# A nanobody against a DUF4864 domain

The starting design is a nanobody that lies across the β-strands and an adjoining loop of a DUF4864 domain-containing protein from Alphaproteobacteria. Every structure and binding effect described here is calculated, and none is measured.

Target sequence: MKHMFRWVAVGLLMGLCATTAGAQGDPAQATVKRVIQEQLSAFAQGDKTGAYSYAAPVIQQRFSNPDIFMQMVTSGYPALISPKIVDFKDYEIRGGRVEQDVMIIASDGSAWMAHYSLQQMEDGLWRISGCWLEKLPGGFV

Starting nanobody: QVQLQESGGGLVQPGGSLRLSCAASGSTSGIDFMGWYRQPPGKQREWVATILESGSLYYADSVKGRFAISRDNAKNTVYLQMNDLKPEDTAVYYCNALKRRTLSWGQGTQVTVSS

The predicted pose of the binder on its target:
């Protein structure tokens, strides 16, 4: 049971403290939510250049063009392709980093928790630096 | 943790209606969502409808406009109103719930649509 986790470099090390959730209208979380939603929309539309543009340099360095990136996503992260439900859950903000949990019902009906890591770039834009998919436990009775 | 009990399945003619119920018991606070899946004869389980904690409703395309999911929070019960039933709606219908990252499933209730 090996999930495709090769592009997650940072978020695993410092995923410790859930500080008190930010106030309503937290601008960093709102921006991160939009970035994730836009990348998911790009995946659903087959817009590989758009989807790739939301990836942080650490991801783009490992997957050198949009075609290679999309092959990795479609083979390793199929739950992110045209999900039935996307529901944003808890998040944590630390300086220029955000960890965002997103509950996903995939196109095949399976349930997942996506653990997104995002980093703020020097120009102020937020990019996705990692995503870990956790299949939610529970089988048929 | 959460125990789920479906009811309301049965035999119905095409064009008919049924209402499924799913009663949740046990530790029912903090449920993130409840929903319905179905398994047609000889096929894999497929998603039907979900209601989130927020009240947001989601439907599979094949049932949109014919099925309605609803919730009675006082009874911890979710309903699936199924209208204009078709032979392809024949399946075992399962209720599920997500709490604390763990899915719970009911035992299923048979719905058969046949003339």
């Amino acid at each position: 049971m090996k999930h495709m986790f090769r592009w997650v470099a940072v978020g695993l090390l410092m995923g410790l403290c859930a500080t008190t959730a930010g106030a309503q209208g937290d601008p960093a979380q709102a921006t991160v939510k939009r970035v994730i939603q836009e990348q998911l929309s790009a995946f659903a539309q087959g817009d590989k250049t758009g989807a790739y543009s939301y990836a942080a340099p650490v991801i783009q360095q490992r997957f050198s063009n949009p075609d290679i990136f999309m092959q990795m996503v479609t083979s390793g992260y199929p739950a992110l392709i045209s999900p039935k439900i996307v529901d944003f859950k808890d998040y944590e903000i630390r300086g220029g980093r955000v960890e965002q949990d997103v509950m996903i019902i995939a196109s095949d009906g399976s349930a997942w928790m996506a653990h997104y890591s995002l980093q703020q770039m020097e120009d102020g834009l937020w990019r996705i630096s990692g995503c870990w998919l956790e299949k939610l436990p529970g089988g048929f009775v | 943790q959460v125990q789920l009990q479906e009811s309301g399945g049965g035999l119905v003619q095409p064009g008919g209606s049924l209402r499924l119920s799913c009663a949740a018991s046990g530790s029912t606070s903090g449920i993130d969502f409840m929903g319905w899946y179905r398994q047609p004869p000889g096929k894999q389980r497929e998603w039907v409808a979900t209601i989130l904690e927020s009240g947001s409703l989601y439907y599979a395309d094949s049932v949109k406009g014919r099925f309605a999911i609803s919730r009675d929070n006082a009874k911890n019960t979710v309903y699936l109103q199924m209208n204009d039933l078709k032979p392809e709606d024949t399946a075992v219908y399962y209720c599920n719930a997500l709490k604390r990252r763990t899915l719970s499933w009911g035992q299923g209730t048979q719905v058969t649509v046949s003339s």

Residues are numbered sequentially along each chain, not by an antibody scheme. The nanobody's CDR1 and CDR2 cover the target's strands around Ile85, Met103 and Ile105, while CDR3 reaches from the strands to the loop beginning at Leu136. Framework residues Arg45, Tyr94 and Trp105 gather around target Phe140. Each mutant is built on and compared with the baseline, the best design so far.

## CDR2, CDR3 and their neighbours

The mutant combining Asp32Asn, Leu52Phe and Thr102Ile is predicted to bind much worse. It has no reliable pose, so only the original contacts offer clues. Binder Asp32 forms a salt bridge with target Lys89, which neutral asparagine cannot preserve. Binder Leu52 rests on target Ile85 and Asp87, where a ring may fit poorly, and Thr102 only grazes target Pro137.

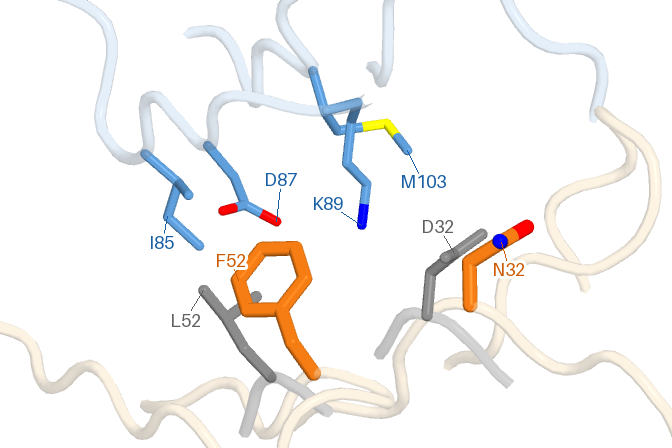
Leu52Phe and Asp32Asn near target Ile85, Asp87 and Lys89, with old side chains gray, new ones orange and target residues blue. The close-ups each come from a single predicted structure, whose polar contacts are dashed; the text counts only contacts that most of the models share.

With Tyr58Trp, Leu98Ile and Leu103Gly, predicted affinity decreases sharply, and the placement becomes uncertain. In the baseline, binder Tyr58 meets target Ile85, Leu98 meets target Leu136, and the backbone of Leu103 hydrogen-bonds to that of target Pro137. Glycine could loosen that pairing and tryptophan could crowd its site, but the effects cannot be separated.

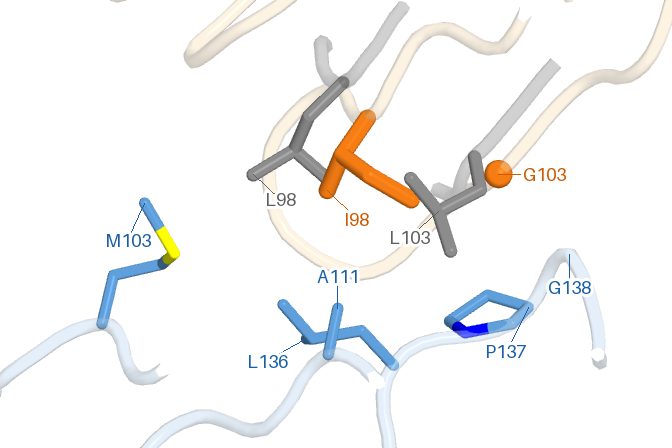
Leu103Gly and Leu98Ile near target Met103, Leu136 and Pro137.

Leu52His alone ranks lower. No dependable pose emerges, but a flat, polar imidazole is probably a poor substitute for leucine's flexible hydrocarbon against target Ile85.

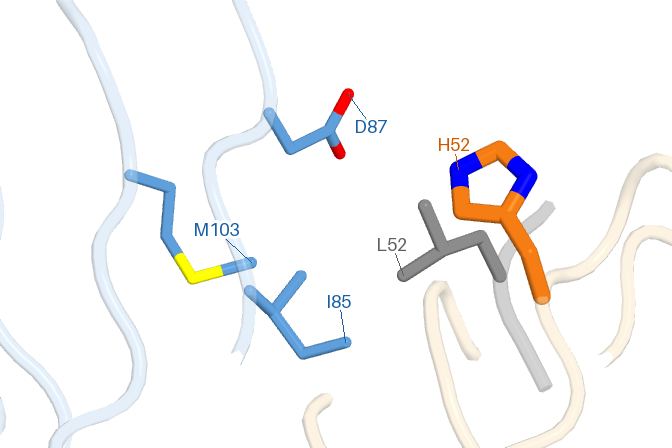
Leu52His beside target Ile85, Asp87 and Met103.

Together, Glu53Ser, Arg101Lys and Thr102Arg are expected to reduce affinity, and the pose is unresolved. Binder Glu53 has no persistent contact and Thr102 very little, whereas Arg101 forms salt bridges with target Asp101 and Glu134 and lies against target Met113 and Leu136. Lysine keeps the charge but lacks the broad guanidinium group suited to spanning carboxylates, which is a plausible but unisolated cause.

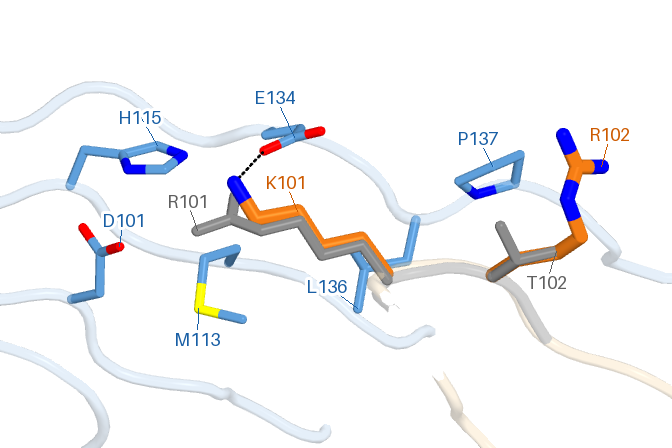
Arg101Lys and Thr102Arg near target Asp101, Glu134 and Pro137.

The combination of Leu98Phe, Arg101Ile and Thr102Tyr is predicted to be highly damaging. Isoleucine cannot pair with the target's acids, and rings now replace the smaller side chains next to target Leu136 and Pro137. Without a trustworthy pose, lost charge and crowding both remain possible.

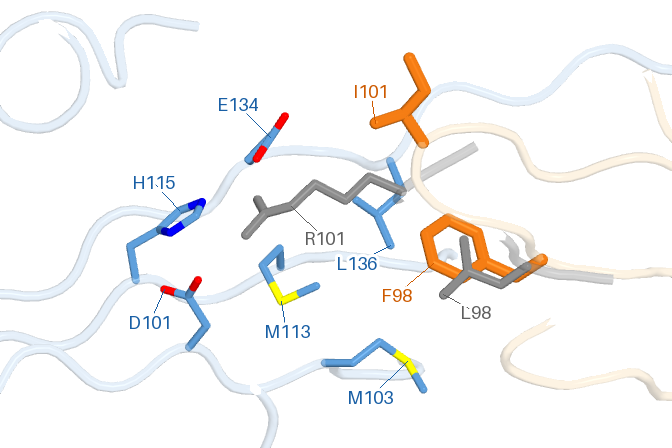
Arg101Ile and Leu98Phe near target Asp101, Glu134 and Leu136.

A mutant carrying Thr50Val, Leu52Tyr and Leu103Gln ranks far lower and has no convincing placement. Binder Thr50 and Leu52 both lean on target Ile85, so removing a hydroxyl from one and enlarging the other may disturb their shared fit. Glutamine can in principle keep the backbone bond to target Pro137, and its own effect is unknown here.

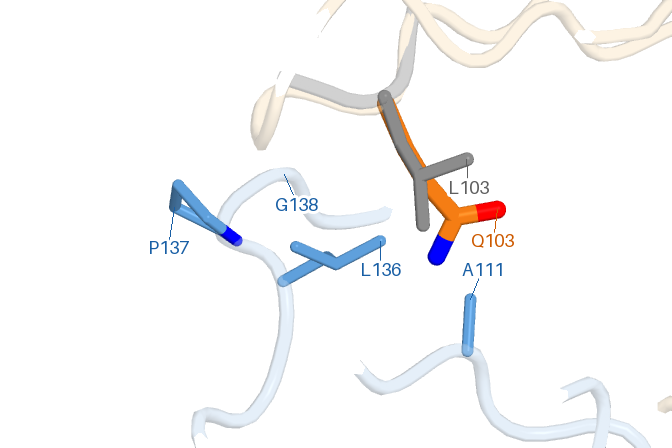
Leu103Gln near target Leu136, Pro137 and Gly138, with the mutant laid onto the baseline's pose.

Arg101Thr by itself is predicted to bind much worse, and the model cannot place it with confidence. Short, neutral threonine can neither form the salt bridges to target Asp101 and Glu134 nor easily cover Met113. Losing the arginine could therefore account for the other declines involving this position.

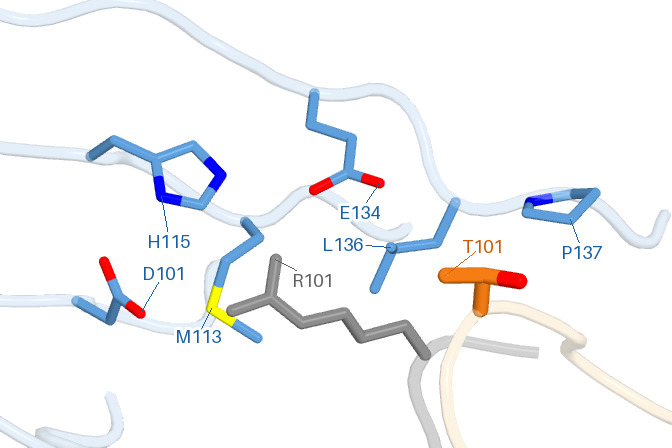
Arg101Thr facing target Asp101, Met113 and Glu134.

## The flanks of CDR3

Leu98Ile alone is expected to enhance affinity greatly, and it enters the baseline. Leucine touches target Leu136, while isoleucine keeps that contact and adds target Met103. In CDR1, Asp32 also gains target Met103, and Phe33 gains target Ile85 and Asp87. Moving the branch closer to the backbone apparently seats the nanobody more snugly. The earlier decline with Tyr58Trp and Leu103Gly thus probably stems from one or both of those mutations.

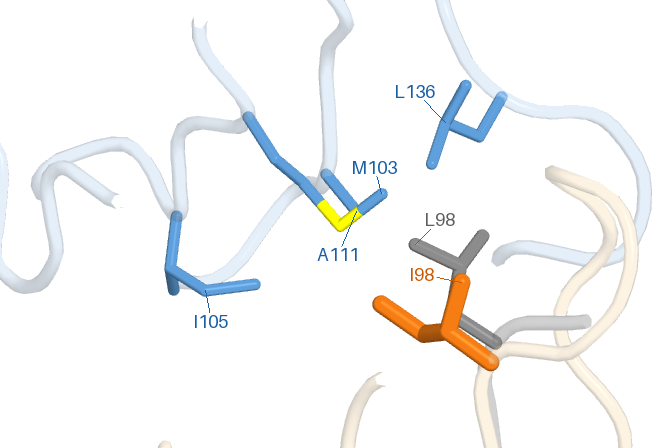
Leu98Ile beside target Met103 and Leu136.

Predicted affinity increases again with Leu103Gln, which is also kept. In this baseline, the leucine rests against target Ala111, Leu136 and Gly138. Glutamine gives up the Ala111 and Leu136 packing but hydrogen-bonds to the backbone of Leu136, while retaining the Gly138 contact and the backbone bond to Pro137. An amide likely suits a loop with accessible peptide groups.

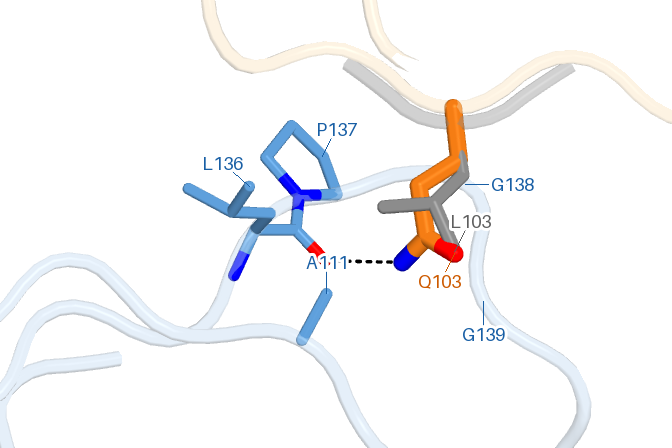
Leu103Gln along target Leu136, Pro137 and Gly138.

## CDR1 and the surrounding loops

Phe33Met is predicted to be tolerated, with essentially no change in rank, so the baseline stands. Methionine keeps phenylalanine's contacts with target Met103 and Ile105 but loses Ile85 and Asp87. Target Phe140 meanwhile trades binder Tyr94 for Tyr37. Covering the Met103 and Ile105 patch seems to matter more than having a ring.

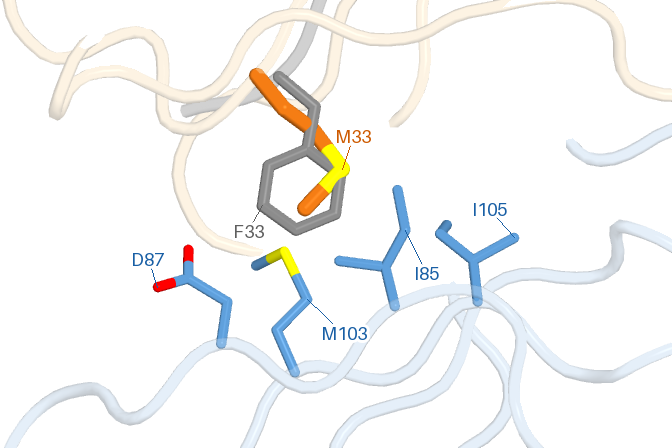
Phe33Met near target Ile85, Asp87, Met103 and Ile105.

Combining Phe33Met with Tyr58His and Arg100Lys leaves predicted affinity about level, and this mutant is not adopted. Methionine behaves as before, histidine preserves tyrosine's contact with target Ile85, and neither residue at binder position 100 engages the target consistently.

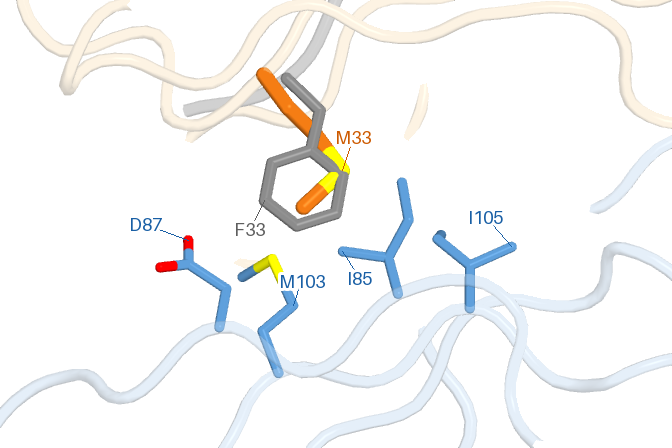
Phe33Met in the combined mutant, near target Ile85, Met103 and Ile105.

Phe33Met with Lys99Arg and Thr102Val is predicted to be advantageous, and all three join the baseline. Valine swaps threonine's hydroxyl for a methyl and turns a glancing touch on target Pro137 into real packing. Binder position 99 has no lasting contact before or after, and Met33 again covers target Met103 and Ile105. Binder Gln103 gains target Ala111, while Tyr94 loses target Phe140 and Arg101 loses target Leu136. Since Phe33Met alone is neutral, the valine is an attractive explanation, but it is not separated from Lys99Arg.

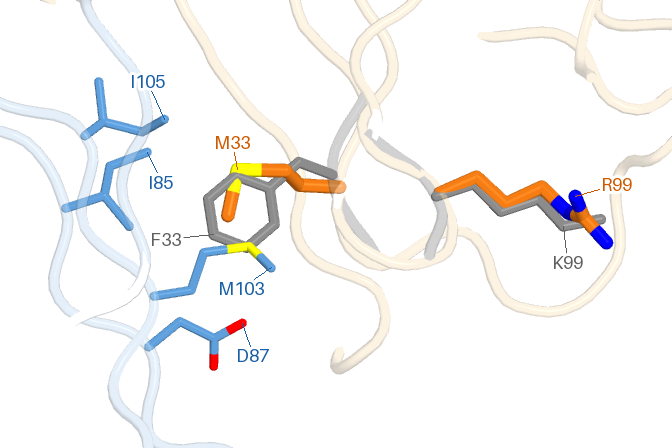
Phe33Met and Lys99Arg, shown with target Ile85, Asp87, Met103 and Ile105.

## Side chains facing the strands

Leu52Tyr alone ranks far lower. The leucine now touches target Asp87, and tyrosine reaches Ile85 as well, but the pose moves and binder Met33 loses target Ile105. The ring seems to win its contact by displacing the nanobody, consistent with the declines in the phenylalanine and histidine mutants.

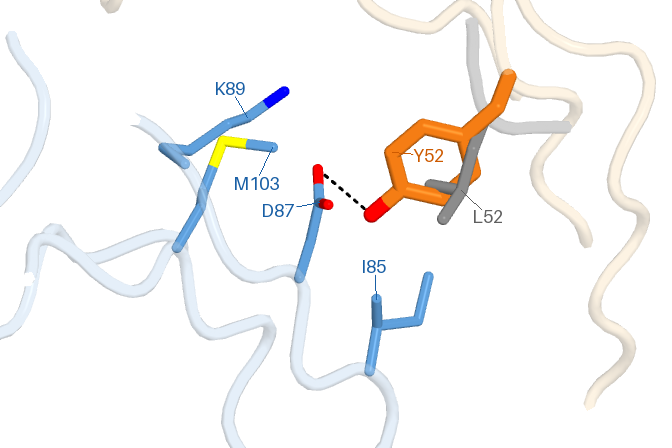
Leu52Tyr beside target Ile85, Asp87 and Lys89.

Ile98Met is expected to reduce affinity substantially. Both side chains touch target Met103 and Leu136, so the contacts do not explain the drop. Given that leucine also trails isoleucine, a compact, β-branched shape may be what counts.

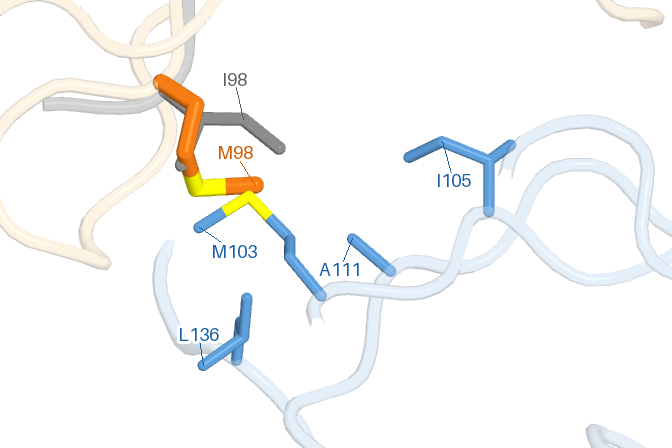
Ile98Met beside target Met103 and Leu136.

With Thr50Phe, Arg101Tyr and Gln103Ser, the nanobody is predicted to bind far worse and has no credible pose. Phenylalanine adds bulk where threonine meets target Ile85, tyrosine removes the charge facing target Asp101 and Glu134, and serine may be too short to bond to the backbone of target Leu136. Any of these could contribute.

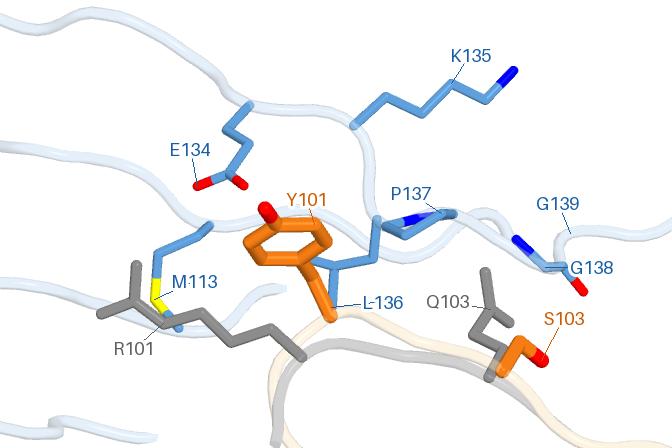
Arg101Tyr and Gln103Ser near target Glu134, Leu136 and Pro137, with the mutant laid onto the baseline's pose.

## The assembled interface

The best design carries Phe33Met, Leu98Ile, Lys99Arg, Thr102Val and Leu103Gln. It is predicted to bind much better than the start, and its interface is modelled with confidence.

Final nanobody: QVQLQESGGGLVQPGGSLRLSCAASGSTSGIDMMGWYRQPPGKQREWVATILESGSLYYADSVKGRFAISRDNAKNTVYLQMNDLKPEDTAVYYCNAIRRRVQSWGQGTQVTVSS

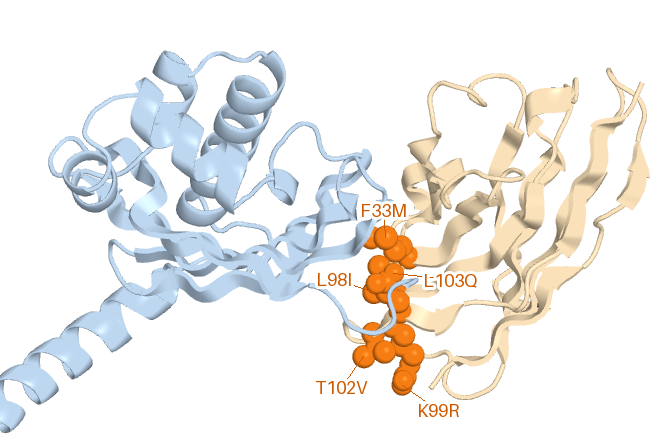
The final complex, with the target pale blue, the nanobody pale orange and side chains that differ from the start as orange spheres.

## What this target asks of a binder

In CDR3, the predictions favor arginine at binder position 101 for target Asp101 and Glu134, and isoleucine at 98 for target Met103 and Leu136. Along the target's loop they favor glutamine at 103 to bond with the backbone and, less certainly, valine at 102 against Pro137.

Over the strands, they favor leucine at binder position 52 and accept either methionine or phenylalanine at 33. The best design also keeps Asp32 opposite target Lys89, Thr50 and Tyr58 on target Ile85, and framework Tyr37, Arg45 and Trp105 around target Phe140, though none of these is tested alone.

The predictions argue against replacing binder Arg101, placing a ring at 52 or using methionine at 98. On this surface, side-chain shape appears to matter as much as hydrophobicity, and an extra contact is of little use if it shifts the whole binder.